An arginine stands out at this site: a long, positively charged side chain on an exposed loop, with prolines and a tyrosine close by. It belongs to the target, a CBS domain-containing protein from Armatimonadota. The binder is a 63-residue minibinder that meets it with two helices. Everything below, structures and shifts in binding alike, is computed by a model that scores predicted interfaces; nothing here is measured.

Target sequence: MSTLADATLRSVPVIDPQTSLDEAIALLEADPLQTVVLVGDEMYMGILNAAMLESSLIPAGADRATLQVGPYVRPTRPLSPETTTQEALAALERKGAPALPVVAGNVYKGVITRAELG
Starting binder, the first parent: SLQEAIERINNLINRGMDALFDAYGEVEENYPAGSPEAIRKKTAIKQAVLALGEVRKEVKKLE

The two are predicted to dock like this:
Amino acid sequence: MSTLADATLRSVPVIDPQTSLDEAIALLEADPLQTVVLVGDEMYMGILNAAMLESSLIPAGADRATLQVGPYVRPTRPLSPETTTQEALAALERKGAPALPVVAGNVYKGVITRAELG
Amino acid sequence: SLQEAIERINNLINRGMDALFDAYGEVEENYPAGSPEAIRKKTAIKQAVLALGEVRKEVKKLE
Repeated sequence: MSTLADATLRSVPVIDPQTSLDEAIALLEADPLQTVVLVGDEMYMGILNAAMLESSLIPAGADRATLQVGPYVRPTRPLSPETTTQEALAALERKGAPALPVVAGNVYKGVITRAELG
Repeated sequence: SLQEAIERINNLINRGMDALFDAYGEVEENYPAGSPEAIRKKTAIKQAVLALGEVRKEVKKLE
């Protein structure tokens, strides 16, 4: 049974919690996977994409350039190198996500998509 | 030793992060999306994640 330790991981934009919400959304929209990952001092802190954006928490009419992204990123449980490819596929399907983060000992390693699991 | 203390601190941070990820999942599973209670709990968990990030930043200065 193959695990993510054997998988090629992809890169997406990586931002810190102080990044403006406006910039974070722009990076997300420009990325081919429409995904960014939140990392502080090498520690994985969450992922941002359309399925995981807590948009209902953004104040109506707020200037997004004045907001920091951290409070709006979903702290989604990451996958690990020990996660099997079968488990990773199931997680992608359950979350409805194009990519999920892979983390070892809270250190972010990259994201996995269906393309790397084929 | 200081190295052993740092290792223990980092393990506690890691375990705390794992627990916060689990707690967030529990809120998502057990509270209606958008309810005031879900929003309050999700907000608290996100703030705790950010706070552990700040602790990690300070602990790195010991390394």

The arginine is the target's R77. In the starting model, helix 1 of the binder brings F21 against it and sets the acids D18 and D22 nearby. Further along, Y24 and E28 reach the target's R74. Helix 2 lays V49 on the target's M45 and L50 on P17, G70 and P71, while its lysines face the acids D41, E42 and E54.

First variant: V49Y. On helix 2, V49 is a small greasy side chain resting on the target's M45. I'd call V49Y a predicted loser for binding the target, by a plain margin, so the parent stays. Y49 keeps M45 and even adds a hydrogen bond to its backbone. Probably a bulky side chain with a polar hydroxyl suits this greasy spot less well than valine does.

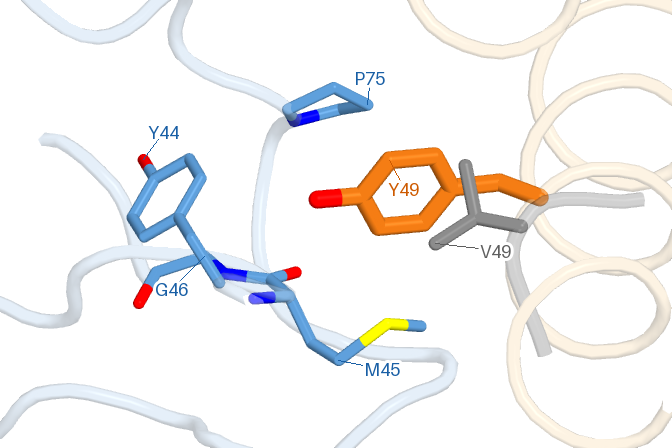
Close-up of V49Y, with the old side chain gray, the new one orange and the target's Y44, M45, G46 and P75 blue. Each close-up shows one of several predicted models, with close polar atoms joined by dashes; the discussion ignores those that don't recur across predictions.

Next, Y24F. In helix 1, Y24 hydrogen-bonds to the target's E54 and lies against R74 and P75. Carrying Y24F, the binder is predicted to bind better than the parent, and F24 is carried forward. F24 keeps R74 and P75 but gives up the bond to E54. The likely reason is that the ring does the useful work here, and the hydroxyl costs more to strip of water than its bond returns.

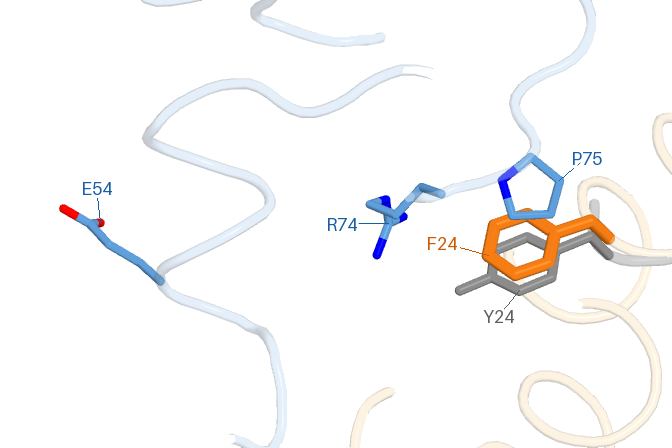
Close-up of Y24F beside the target's E54, R74 and P75.

Now M17F+F24Y+R56Y. The binder's M17 sits on the target's M43 and M45, F24 on R74 and P75, and R56, on helix 2, on M43. With this trio, predicted binding comes out weaker than for the parent, which stays. F17 loses M45; Y24 covers R74 and P75 without regaining E54; Y56 adds D41 to M43. Restoring the hydroxyl at 24 may contribute, but the three mutations can't be separated.

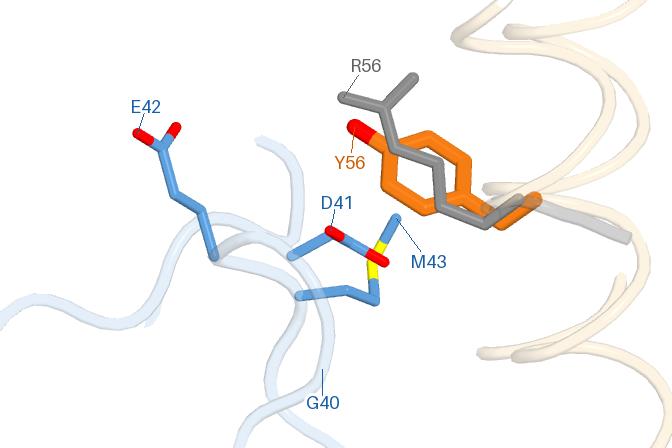
Close-up of R56Y, with the target's G40, D41, E42 and M43.

D22S+K46R+R56Y comes next. The binder's D22 forms a salt bridge with the target's R77, K46 rests on P75, and R56 on M43. Scored the variant; predicted verdict: inconsequential, so the parent is unchanged. S22 swaps the salt bridge for a hydrogen bond to R77. R46 spreads over Y72, V73 and P75 and bonds to the backbone of V73, while Y56 reaches D41, M43 and N106. Perhaps the new contacts offset the lost charge pair; the trio hides each share.

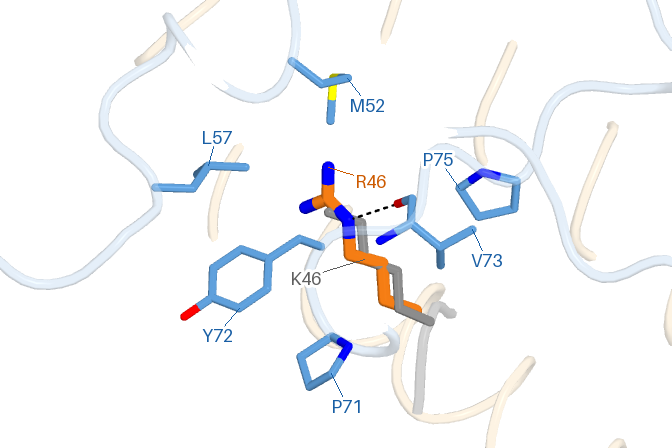
Close-up of K46R, with the target's M52, L57, P71, Y72, V73 and P75.

D18E is a single mutation on helix 1. In this parent, D18 only grazes the target's R77. Applied to the parent, D18E is predicted to be binding-neutral, and D18 stays. E18 leans lightly on N106 instead. Both side chains are acidic and neither is firmly engaged, which probably explains the small effect.

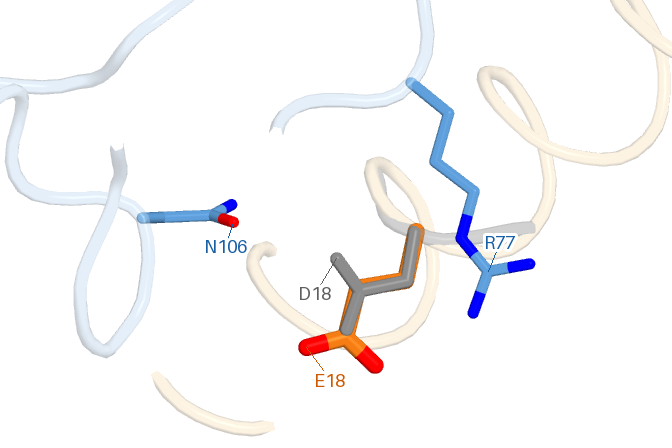
Close-up of D18E, with the target's R77 and N106.

F21Q+L52F+K60Y touches both helices. The binder's F21 covers the target's Y44, P75, R77 and P78; L52 skims M43; K60 lies on D41 and pairs with E42. In the event of these three mutations, predicted affinity for the target will probably decrease, and by a lot. The parent stays. The model finds no reliable placement for this variant, so its new contacts can't be read. Losing the ring at 21 and the charge at 60 are both suspects.

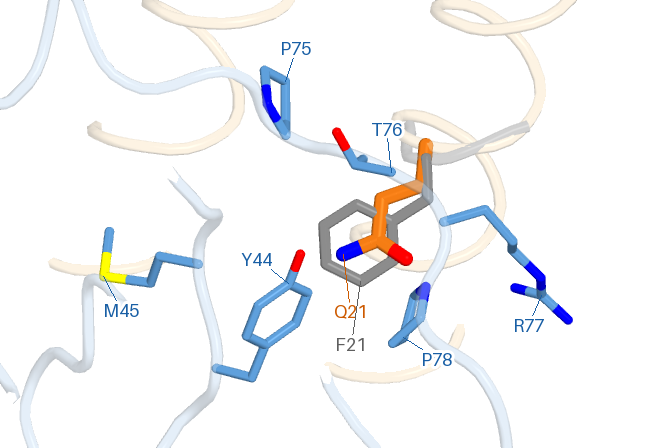
F21Q laid onto the earlier design's pose, with the target's Y44, M45, P75, T76, R77 and P78.

F21A tests position 21 alone, starting from the same phenylalanine over Y44, P75, R77 and P78. I'd call F21A a heavy loser for binding the target, as predicted, and F21 stays. A21 still meets P75 and R77, and picks up T76, but Y44 and P78 are gone. Alanine is simply too small to replace the greasy surface of the ring, which is the likely reason.

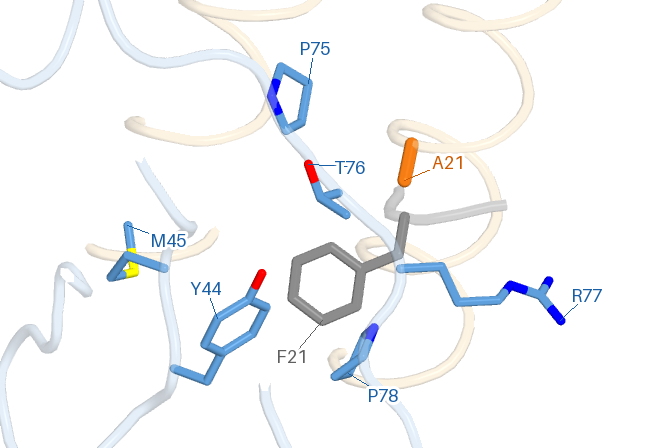
Close-up of F21A, with the target's Y44, M45, P75, T76, R77 and P78.

M17F+D22R+N30K is all on helix 1. The binder's M17 rests on the target's M43 and M45, D22 is salt-bridged to R77, and N30 has no steady contact. Carrying these mutations, the binder is predicted to bind worse than the parent, which remains in place. F17 keeps only M43, K30 finds nothing, and R22 now lies against R77. Two positive charges side by side should repel, a plausible part of the loss, though M17F comes along with it.

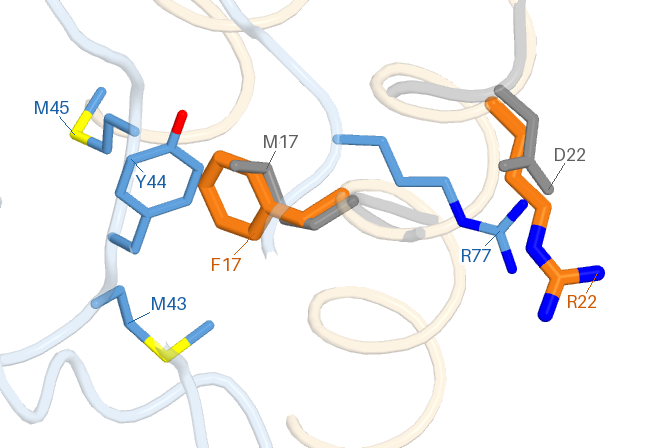
Close-up of M17F and D22R, with the target's M43, Y44, M45 and R77.

N14Y+G25D+G53H follows. The binder's N14 touches and hydrogen-bonds to the target's N106. G25 has no steady partner, and G53, on helix 2, only brushes D41, M43 and M45. With all three, predicted binding comes out stronger than for the parent, so Y14, D25 and H53 are carried forward. Y14 covers M43 and N106. D25 bonds to T76 and to the backbone of R77, and pairs with K95. H53 lies across P17, G40, D41, M43 and M45, with a hydrogen bond to D41. Larger or charged side chains now fill places that offered little, a likely reason for the trio as a whole.

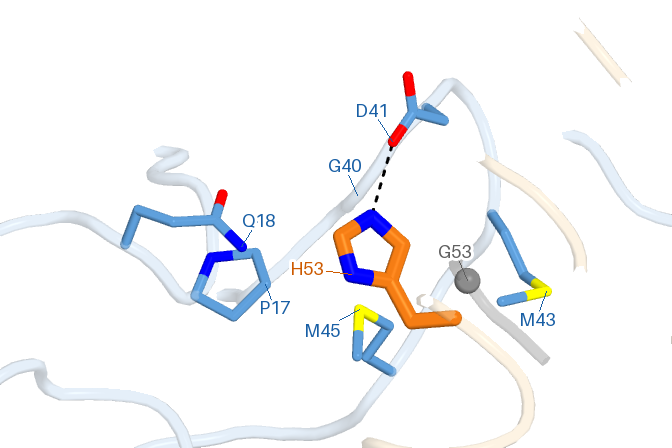
Close-up of G53H, with the target's P17, Q18, G40, D41, M43 and M45.

On this new parent, F24V+D25E+K57Y. The binder's F24 covers the target's R74, P75 and T76; D25 holds T76, R77 and K95; K57, on helix 2, just reaches Q18 and D41. Scored the variant; predicted verdict: detrimental, and the parent stays. V24 keeps only P75, E25 keeps only the salt bridge to K95, and Y57 settles on D41. The smaller, non-aromatic side chain at 24 probably hurts, but the shares are unknown.

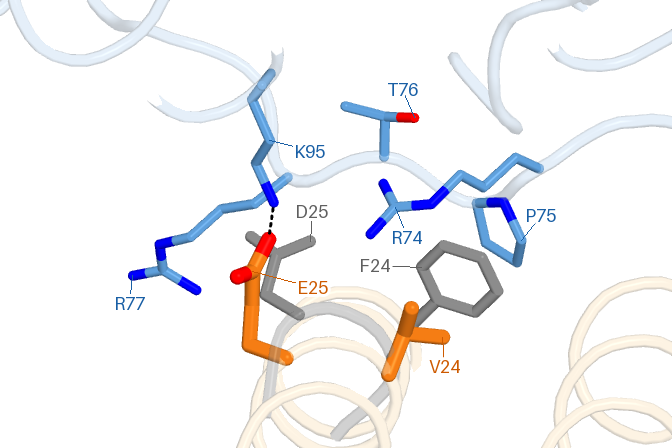
Close-up of F24V and D25E, with the target's R74, P75, T76, R77 and K95.

M17F+K46R+H53G. The binder's M17 rests on the target's M43 and M45, K46 on P75, and H53 on the patch from P17 to M45, bonded to D41. Applied to the parent, the trio is predicted to be binding-neutral, so nothing is carried forward. F17 holds both methionines this time. R46 pairs with E54 and bonds to the backbone of V73, while G53 hardly meets D41 and M45. Arginine's extra polar contacts may balance what histidine gave.

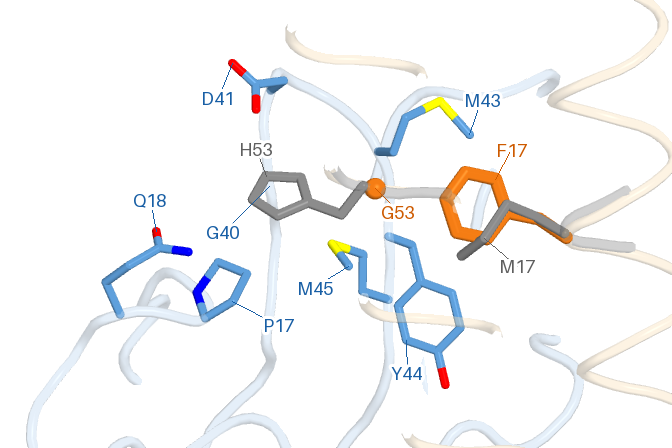
Close-up of M17F and H53G, with the target's P17, Q18, G40, D41, M43, Y44 and M45.

F21H+F24A+E29R changes three helix 1 positions. The binder's F21 covers the target's Y44, M45, P75, T76, R77 and P78; F24 covers R74, P75 and T76; E29 pairs with R94. In the event of this trio, predicted affinity for the target will probably decrease sharply, so the parent stays. H21 moves to Y72, V73 and R74, A24 to S56 and L57, and R29 has no steady partner. Two large greasy rings are lost together, the likeliest cause, though E29R also removes a charge pair.

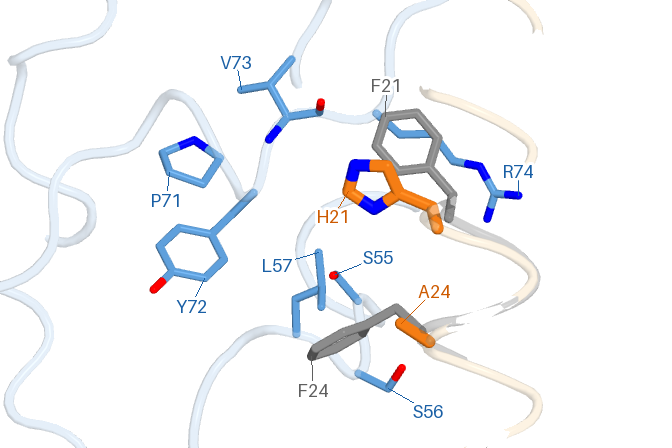
F21H and F24A in the new pose with the old binder laid onto it, and the target's S55, S56, L57, P71, Y72, V73 and R74.

H53I, alone on helix 2. H53 spans the target's P17, G40, D41, M43 and M45 and hydrogen-bonds to D41. I'd call H53I a predicted loser for binding the target, and H53 stays. I53 keeps G40, M43 and M45 but drops P17 and D41. A purely greasy side chain beside an acid is probably a poor match. D25 also loses T76 in this model, which the mutation itself doesn't explain.

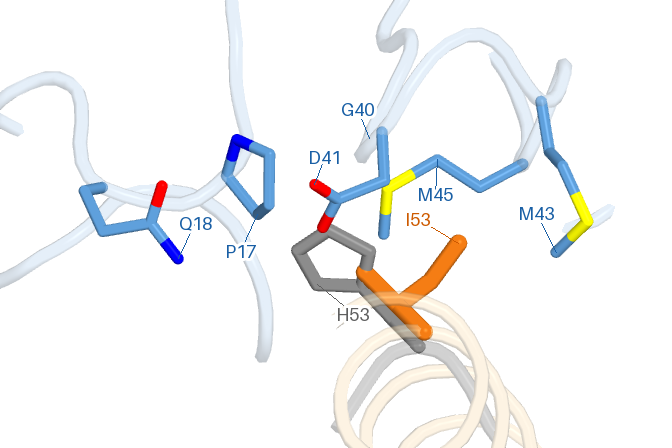
Close-up of H53I, with the target's P17, Q18, G40, D41, M43 and M45.

F21N+F24Y+H53G. In the parent, the binder's F21 lies over the target's Y44, M45, P75, T76, R77 and P78, F24 over R74, P75 and T76, and H53 over the P17 to M45 patch. Carrying these mutations, the binder is predicted to bind worse than the parent, which holds. N21 keeps only T76 and R77, and G53 has just light contact. Y24 does regain its hydrogen bond to E54, yet that doesn't rescue the variant. A small polar side chain at 21 probably can't stand in for the ring.

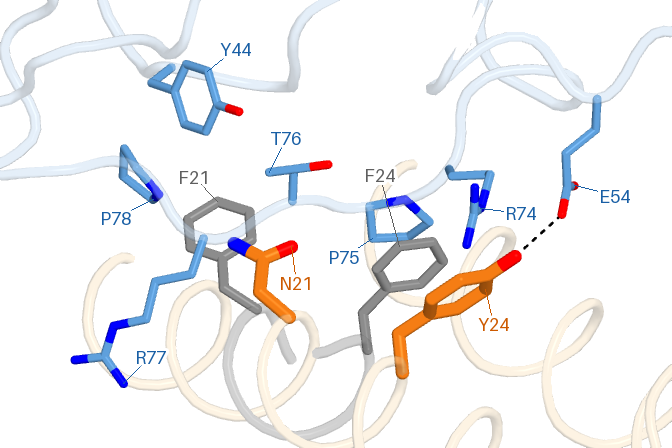
Close-up of F21N and F24Y, with the target's Y44, E54, R74, P75, T76, R77 and P78.

Q3R+D25G+K46L. The binder's Q3 has no steady contact, D25 holds the target's T76, R77 and K95, and K46 rests on P75. With the trio, predicted binding comes out about equal to the parent's, and the parent is kept. R3 still touches nothing steadily, and G25 loses all its contacts. L46 covers P71 and P75, and the binder's E28 now pairs with K95. That replacement salt bridge may cover part of the loss at 25.

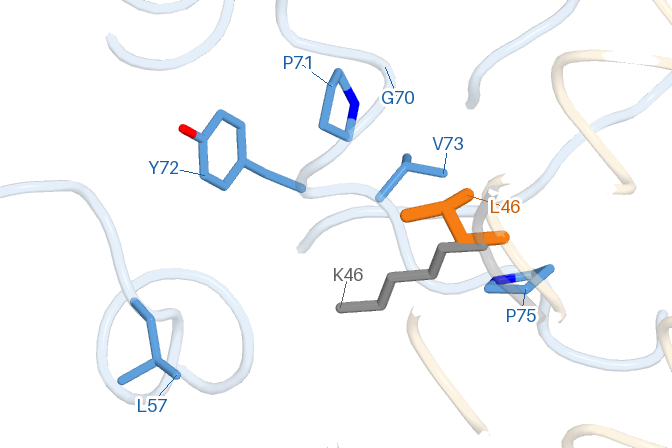
Close-up of K46L, with the target's L57, G70, P71, Y72, V73 and P75.

E29M+V49T+K57M. The binder's E29 pairs with the target's R94, V49 lies on M45 and P75, and K57 grazes Q18 and D41. Scored the variant; predicted verdict: strongly detrimental, so the parent stays. M29 has no steady partner, T49 keeps P75 but not M45, and M57 just reaches D41. Lost charge at 29 and added polarity at 49 are both plausible causes, though these contacts look modest for so large a drop.

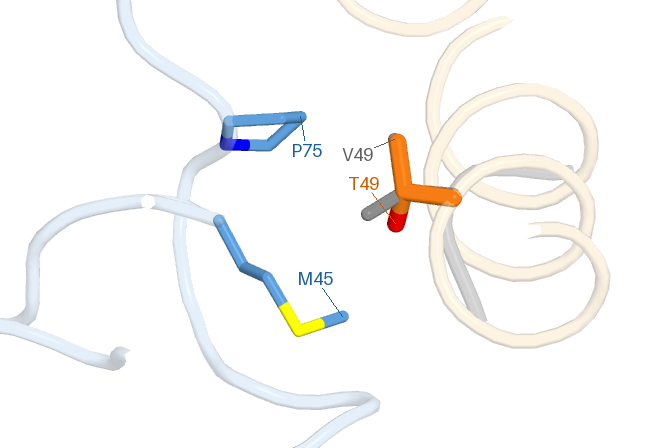
Close-up of V49T, with the target's M45 and P75.

D18P+F21A+E28D, back on helix 1. The binder's D18 makes a backbone hydrogen bond to the target's R77, F21 covers the Y44 to P78 surface, and E28 pairs with R74. Applied to the parent, the trio is predicted to disfavor binding, and the parent stays. P18 only skims R77, A21 keeps P75, T76 and R77, and D28 preserves the salt bridge. The shrunken side chain at 21 is a likely contributor, as the single F21A suggests; proline within a helix may add to it.

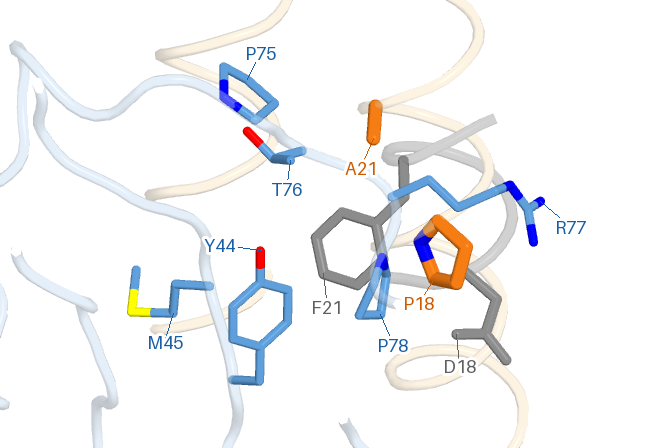
Close-up of D18P and F21A, with the target's Y44, M45, P75, T76, R77 and P78.

Y14F+K46Q+H53Y. The binder's Y14 sits on the target's M43 and N106, K46 on P75, and H53 on P17, G40, D41, M43 and M45. In the event of this trio, predicted affinity for the target will probably increase, and F14, Q46 and Y53 are carried forward. F14 keeps both of its contacts without the hydroxyl. Q46 bonds to the backbones of P71 and V73, and Y53 rests on P17, G40 and M45. Aromatic surface at 14 and 53 plausibly helps, but no variant isolates any of the three.

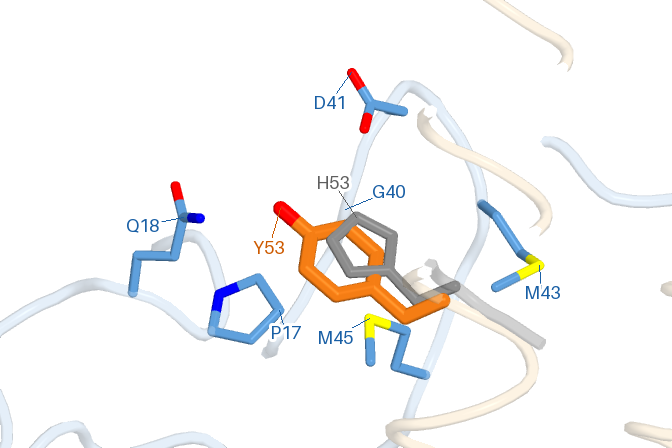
Close-up of H53Y, with the target's P17, Q18, G40, D41, M43 and M45.

That last parent is the overall best, predicted to bind far better than the starting design. It carries Y24F, G25D, N14F, K46Q and G53Y.

Best design: SLQEAIERINNLIFRGMDALFDAFDEVEENYPAGSPEAIRKKTAIQQAVLALYEVRKEVKKLE

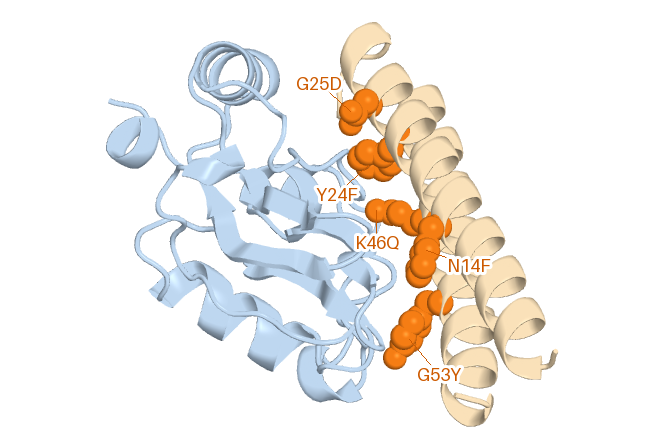
The whole complex, target pale blue and binder pale orange, with the side chains that differ from the start as orange spheres.

What does this target want, as far as the predictions go? Above all, they favor a large aromatic at binder position 21, over the target's Y44, P75, R77 and P78. Alanine alone costs a lot there, and glutamine, histidine and asparagine all appear in losing combinations. Position 24 favors phenylalanine against R74 and P75: removing the hydroxyl helps by itself, while tyrosine, valine and alanine each sit in weaker variants. Position 49 favors a small greasy side chain near M45; tyrosine fails alone, and threonine in company.

Around R77, the predictions favor avoiding positive charge. D22R falls in a losing trio, D22S in a neutral one, and aspartate and glutamate are interchangeable at 18. At 53, histidine and tyrosine arrive with gains and isoleucine loses alone, but glycine gives mixed results in company, so the need for a side chain there is unsettled. At 14, tyrosine and then phenylalanine come with gains, always with shared credit. Position 46 is tolerant: arginine and leucine appear in neutral trios, glutamine in a better one. D25 looks optional, since a trio that removes it holds level, and M17F never brings a gain.